# A helical minibinder against TonB, mutant by mutant

The starting design is a 93-residue helical minibinder set against the energy transducer TonB from an Acetobacteraceae bacterium.

Target: MILGTGRVEGAVSRGVTRIDQRPPTYPYESRLRNEEGTVVLVLRVGTRGQVVDVQLLTSSGYRRLDAQAMQDAWTWRFNPKVENGQPVEATVRAPVTFRLTR

Starting design: DDRRKYGSSFFGSIFVKYFEEAIDYVEKNEKKLSKEILKDYKKFVKLYKKFQKKAKKFKKGKDVEFEEVFEAFKKAWDAYLKVDDKIEEFKKQ

Here is the predicted structure of the unmutated complex.
Amino acid sequence: MILGTGRVEGAVSRGVTRIDQRPPTYPYESRLRNEEGTVVLVLRVGTRGQVVDVQLLTSSGYRRLDAQAMQDAWTWRFNPKVENGQPVEATVRAPVTFRLTR
Amino acid sequence: DDRRKYGSSFFGSIFVKYFEEAIDYVEKNEKKLSKEILKDYKKFVKLYKKFQKKAKKFKKGKDVEFEEVFEAFKKAWDAYLKVDDKIEEFKKQ
């Protein structure tokens, strides 16, 4: 039995989600200096889920922590945002918290 | 590919400000600074120039990969931090 010409693919929309679950890298010198805080980044995520831009939105107050968060963010991967069945670029706010355990 | 469009801001904005501030300070205070700081400074400047060269080639679409620019940046950043730490220590004295 031969069916019709195929199916019309329904529109799919979903938000961007992060795949990488690794904890942030804590700089060694930052541990020695007891530097802690939260870096808030703005990321641009491309249509393949890759990070294509990283901007510093809010500094942790420590250059080492800010730089490390930005460097780590380039290695992150995401499920891309989808609108009407098409992957699209998305902007993501990403807080990165550095806390020393005691 | 998309990183060529956007990624240059990572290499050129806030970090360039930090690098240029350190260069300005050392150039203005060279006579006051120890030989040890100046040795670290020369290493930093060499690595910073290497990073700038790779970043420029990457922006132009030349045969330089993002990872090469990223690694050159990390080396320059580490060298910068050593200089910045010693400058801050010097300022406290």

The binder's N-terminal loop and first helix lie along the target's strand around Val52 and Asp53. Its second and fourth helices cover the target helix running from Arg63 to Trp74. All structures and binding outcomes here are computed predictions, with no affinity measurements behind them.

Each mutant carries substitutions in the binder and is compared with the reference, the best design so far.

## Phe15Trp and Leu81Lys

Tryptophan replaces Phe15, which packs on target Ala67 and Met70, and lysine replaces Leu81, which rests on target Arg64. The mutant is expected to be a far weaker binder, and no reliable pose emerges. The larger ring may crowd the helix, or lysine may repel the arginine.

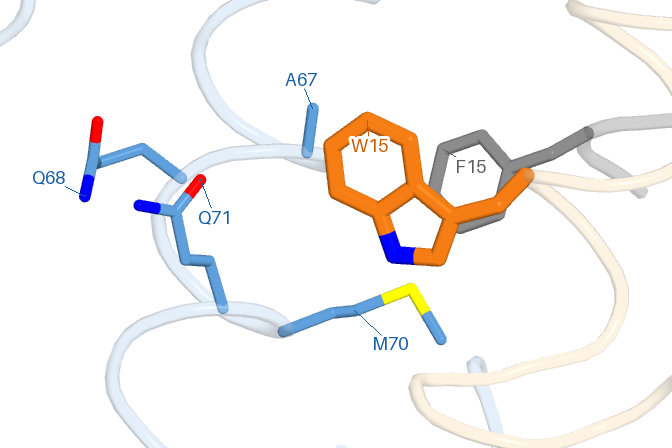
Phe15Trp near target Ala67, Gln68, Met70 and Gln71, with the old side chain gray, the new one orange and target residues blue. Here and below, any dashes link polar atoms that lie close in one sampled model; some don't hold up in repeat predictions, and the text doesn't count them.

## Asp1Gln and Tyr80Leu

This mutant has glutamine in place of Asp1, which has no steady contact, and leucine in place of Tyr80, which hydrogen-bonds to target Arg63. It scores far below the reference and cannot be placed with confidence. Leucine's inability to form that bond is a plausible cause.

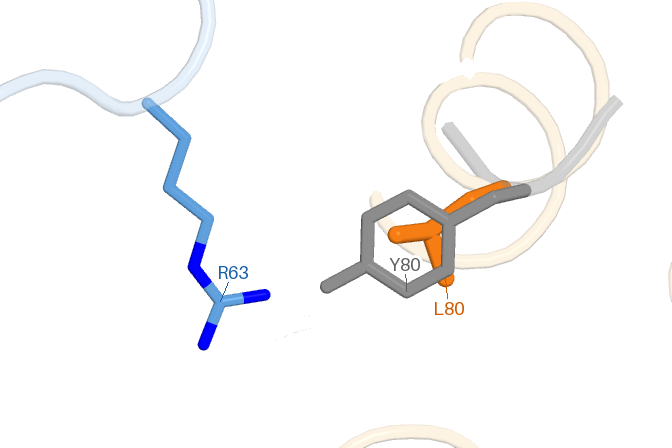
Tyr80Leu beside target Arg63.

## Lys5Arg and Tyr18Trp

Arginine replaces Lys5, which makes no lasting contact, and tryptophan replaces Tyr18, which lies on target Arg63. Predicted binding is about unchanged. Arg5 pairs with target Glu89, and Trp18 spreads across target Leu56, Arg63 and Asp66. Losses elsewhere, including binder Ser9's hydrogen bond to target Asp53, may offset these gains.

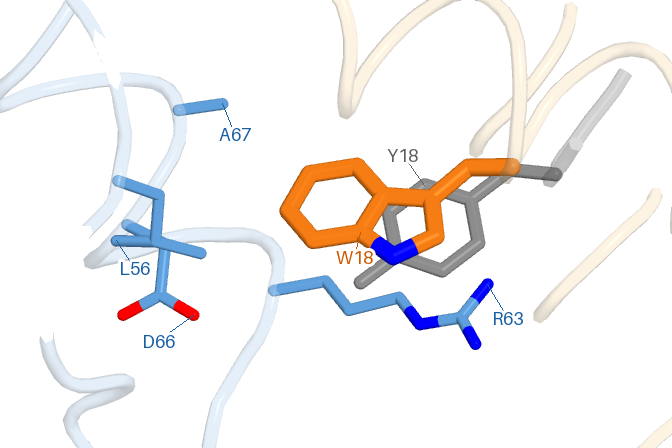
Tyr18Trp among target Leu56, Arg63, Asp66 and Ala67.

## Asp2Thr and Phe70Lys

Threonine goes in for Asp2, which touches target Val52 near the like-charged Glu89, and lysine for Phe70, which packs on target Gln71. The pair is predicted to destabilize the complex severely, leaving no dependable pose. Putting a charge in a hydrophobic packing position may be the cost.

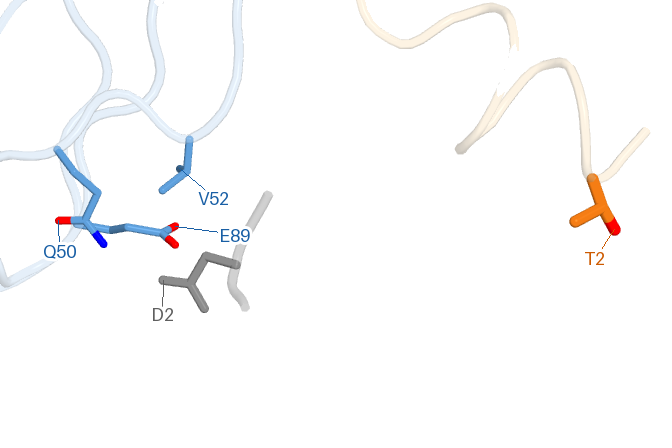
Asp2Thr near target Gln50, Val52 and Glu89, with the mutant laid onto the reference pose.

## Tyr6Lys and Phe10Leu

Lysine replaces Tyr6, which covers target Arg44, Val52 and Asp53, and leucine replaces Phe10, which meets target Trp74. The mutant scores level with the reference. Lys6 forms a salt bridge with target Asp53 but sits near the positive Arg44. Leu10 only grazes target Trp74, while binder Phe11 moves onto it, perhaps compensating.

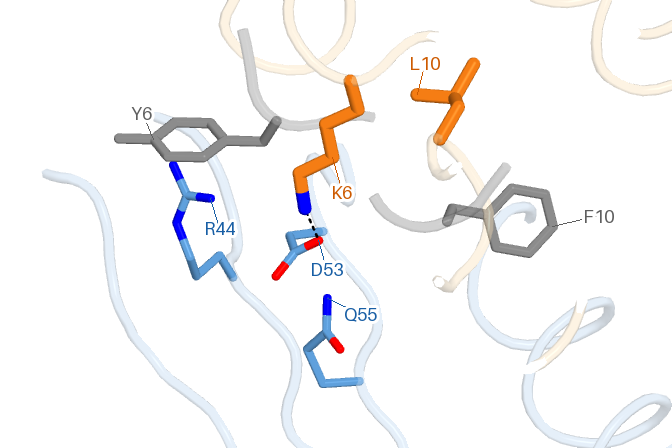
Tyr6Lys and Phe10Leu with target Arg44, Asp53 and Gln55, the old binder laid onto the new pose.

## Tyr6Arg and Tyr80Asp

Here arginine takes Tyr6's place on the target strand, and aspartate replaces Tyr80, the partner of target Arg63. The combination is computed to be highly unfavorable and yields no trustworthy pose. Both mutants lacking Tyr80 fare badly, suggesting that its reach and hydroxyl matter, though neither isolates it.

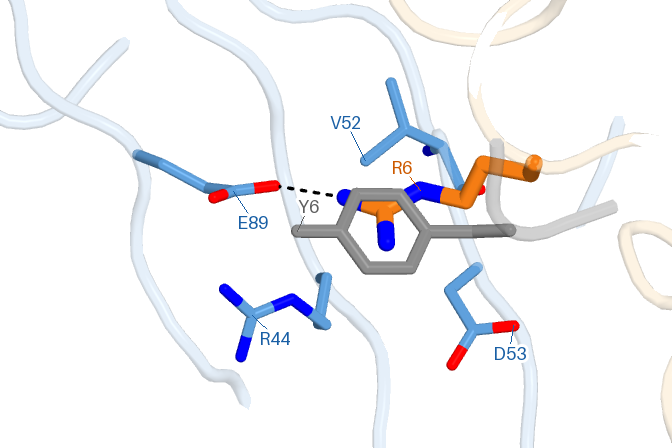
Tyr6Arg near target Arg44, Val52, Asp53 and Glu89.

## Tyr6Val and Tyr18Glu

Valine replaces the strand-facing Tyr6, and glutamate replaces Tyr18 against target Arg63. These substitutions are predicted to impair binding greatly, and the pose is uncertain. Glutamate could in principle pair with the arginine, but it may be a poor substitute for a broad ring.

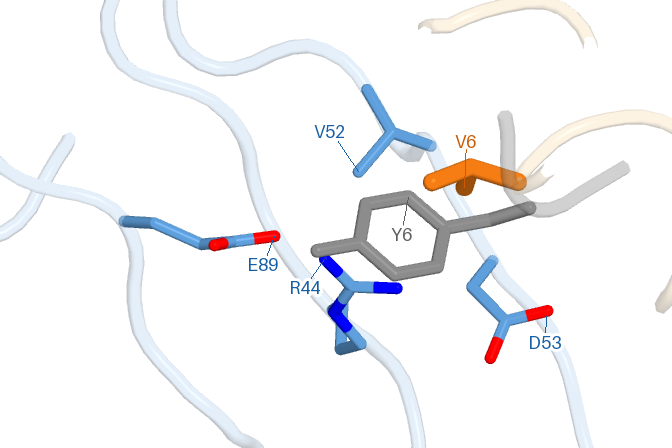
Tyr6Val near target Arg44, Val52, Asp53 and Glu89.

## Tyr6Asn and Phe70Val

Asparagine stands in for Tyr6 on the strand, and valine for Phe70 beside target Gln71. A weaker binder is expected. Asn6 hydrogen-bonds to the backbone of target Val52, but Val70 holds no steady contact, probably because it is too short.

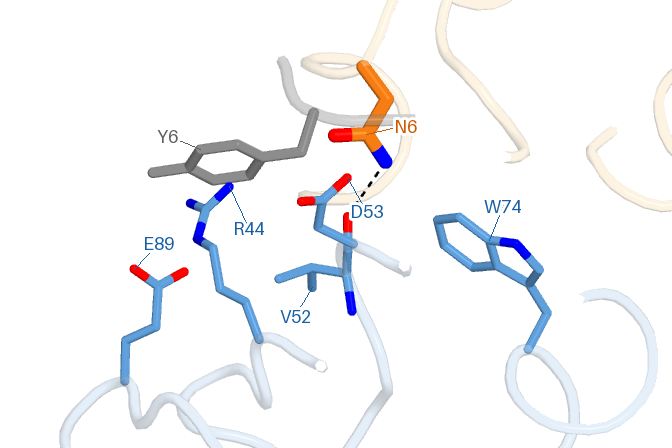
Tyr6Asn with target Arg44, Val52, Asp53, Trp74 and Glu89.

## Gly12Lys and Phe70Leu

The mutant has lysine in place of Gly12, which has no regular contact, and leucine in place of Phe70, which leans on target Gln71. It scores above the reference and replaces it, so both substitutions carry forward. Leu70 packs on target Trp74, apparently offering reach that valine lacks without lysine's charge. Lys12 makes no steady contact, but might firm up its helix compared with glycine.

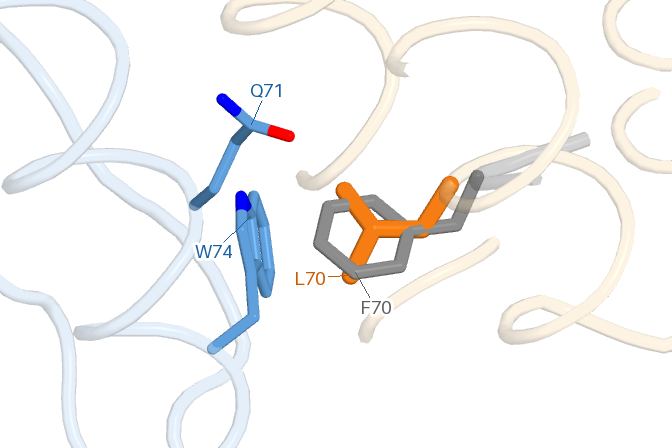
Phe70Leu beside target Gln71 and Trp74.

## Asp1Gln and Tyr18Gln

Glutamine replaces both Asp1, now brushing target Gln50, and Tyr18, still packed on target Arg63. The pair is computed to be unfavorable. Gln1 has no stable contact and Gln18 hardly reaches the arginine, which again suggests a preference for a ring at position 18.

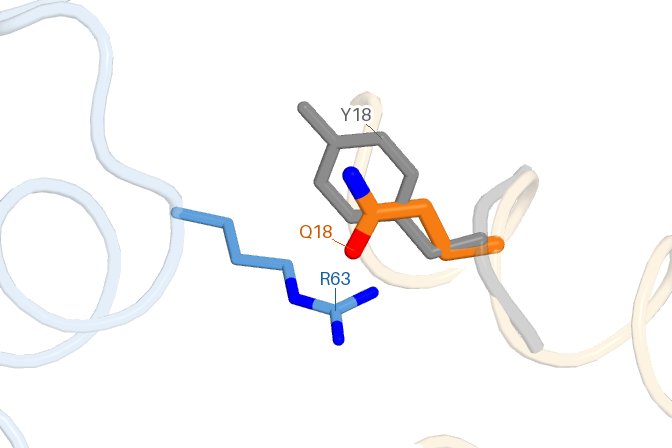
Tyr18Gln beside target Arg63.

## Leu81Ala and Asp84Asn

Alanine replaces Leu81, which packs on target Arg64, and asparagine replaces Asp84, now in a salt bridge with target Arg63. The mutant is expected to be a stronger binder and becomes the reference. Both new residues touch their arginines only lightly, while binder Trp77 gains packing on target Arg64. Alanine may make room for that ring, but the contacts do not fully explain the gain.

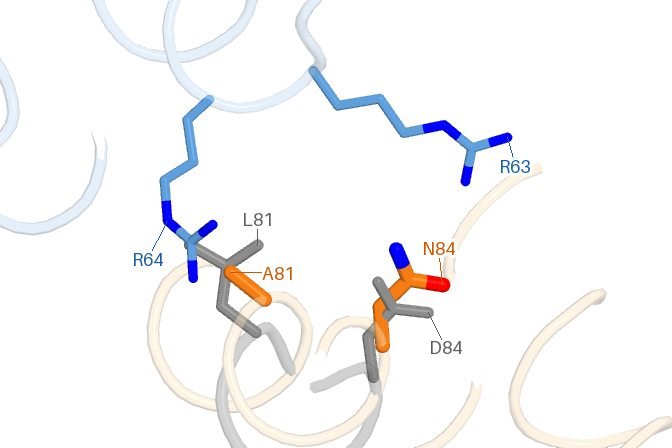
Leu81Ala and Asp84Asn beside target Arg63 and Arg64.

## Trp77Met and Asp85Arg

Methionine replaces Trp77, which spans target Arg63, Arg64 and Ala67. Arginine replaces Asp85, which lies near target Glu29 and forms salt bridges with target Arg33 and Arg64. The mutant scores far below the reference, without a credible pose. Losing the broad ring or placing a positive charge among arginines could each account for this.

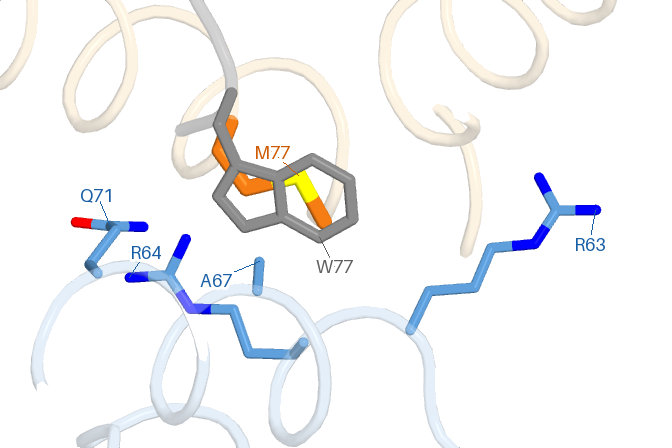
Trp77Met near target Arg63, Arg64, Ala67 and Gln71.

## Phe10Met and Phe15Tyr

Methionine goes in for Phe10, now on target Met70 and Trp74, and tyrosine for Phe15, on target Ala67 and Met70. The change is predicted to impair binding. Met10 keeps only the tryptophan contact, and binder Arg3 stops packing there. Tyr15 adds hydrogen bonds to the backbone of target Asp66 and Ala67, which may not repay the cost of burying a hydroxyl.

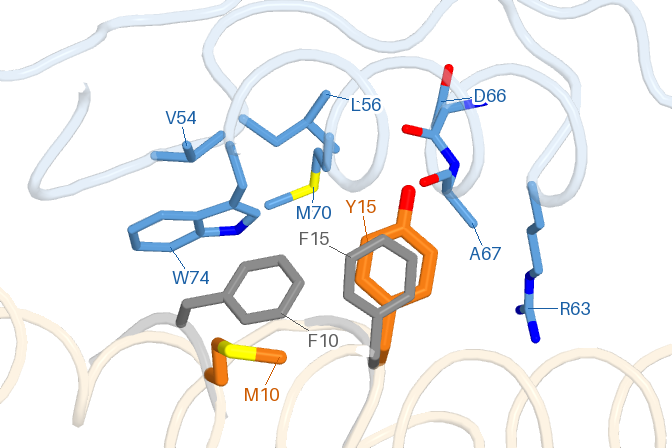
Phe15Tyr and Phe10Met with target Val54, Leu56, Arg63, Asp66, Ala67, Met70 and Trp74.

## Tyr6Ile and Tyr18Trp

Isoleucine replaces Tyr6, which lies across target Arg44, Val52 and Asp53, and tryptophan replaces Tyr18 on target Arg63. The pair is predicted to stabilize the complex, making this the new reference. The pose shifts: Ile6 packs on target Trp74, and Trp18 stays on Arg63. Binder Ser9 gains contacts with target Asp53, Gln55 and Trp74, while binder Arg3 loses its backbone hydrogen bonds to the target. The new seating may explain the gain, but neither substitution is isolated.

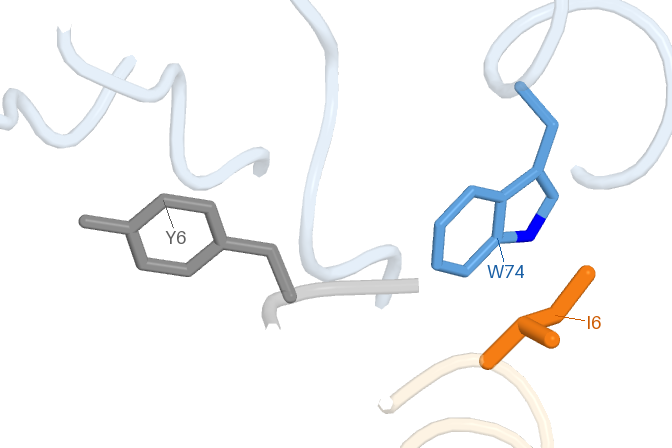
Tyr6Ile beside target Trp74, with the old binder laid onto the new pose.

## Lys57Glu and Phe73Leu

Glutamate replaces Lys57, which has no steady contact, and leucine replaces Phe73, which packs on target Gln71. The pair is computed to be roughly neutral and is not kept. Glu57 stays clear of the target, and Leu73 just skims target Gln71 and Trp74. New salt bridges near the binder's N-terminus may balance the lighter packing.

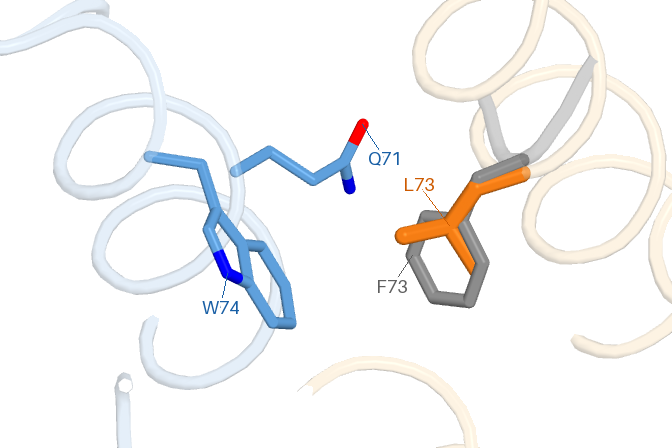
Phe73Leu beside target Gln71 and Trp74.

## Lys5Arg and Lys74Ala

This mutant has arginine in place of Lys5, still without a steady partner, and alanine in place of Lys74, which brushes target Gln71. It scores about even with the reference, which stays. Ala74 touches just as lightly. Arg5 packs on target Val52 and pairs with Glu89, but nearby target Arg44 may cancel the benefit.

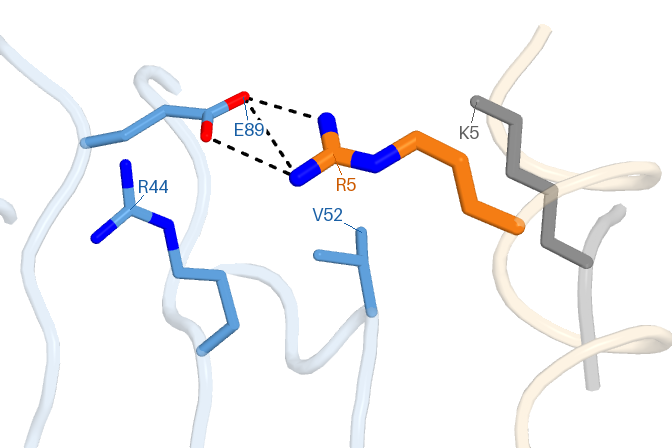
Lys5Arg among target Arg44, Val52 and Glu89.

## The resulting design

The overall best design carries Tyr6Ile, Gly12Lys, Tyr18Trp, Phe70Leu, Leu81Ala and Asp84Asn. It scores far above the starting design, with a confidently predicted interface.

Final design: DDRRKIGSSFFKSIFVKWFEEAIDYVEKNEKKLSKEILKDYKKFVKLYKKFQKKAKKFKKGKDVEFEEVLEAFKKAWDAYAKVNDKIEEFKKQ

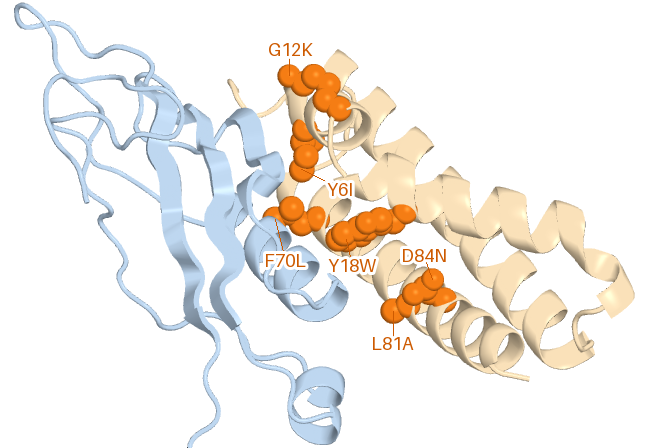
The whole final complex, with the target pale blue, the binder pale orange and side chains that differ from the start as orange spheres.

## What this target wants from a binder

Substitutions came in pairs, so preferences at single positions are inferences. The predictions favor hydrophobic side chains around target Trp74, supplied by binder Ile6, Phe66 and Leu70. They also favor keeping binder Phe15 over target Ala67 and Met70. Along the target strand, the small, polar binder Ser9 provides hydrogen bonds.

At target Arg63 and Arg64, the predictions favor broad rings: binder Trp18 and Trp77, plus the hydrogen-bonding Tyr80. Acidic partners border them, with binder Glu21 meeting target Arg63 and binder Asp85 meeting target Arg33 and Arg64. Binder position 81 can be small and 84 neutral, while 5, 57, 73 and 74 tolerate the changes tried.

The predictions argue against lysine or valine at binder position 70, a larger or more polar ring at 15, and removing the rings at 18, 77 or 80. They also disfavor positive charge at binder positions 81 and 85, which face the target's arginines.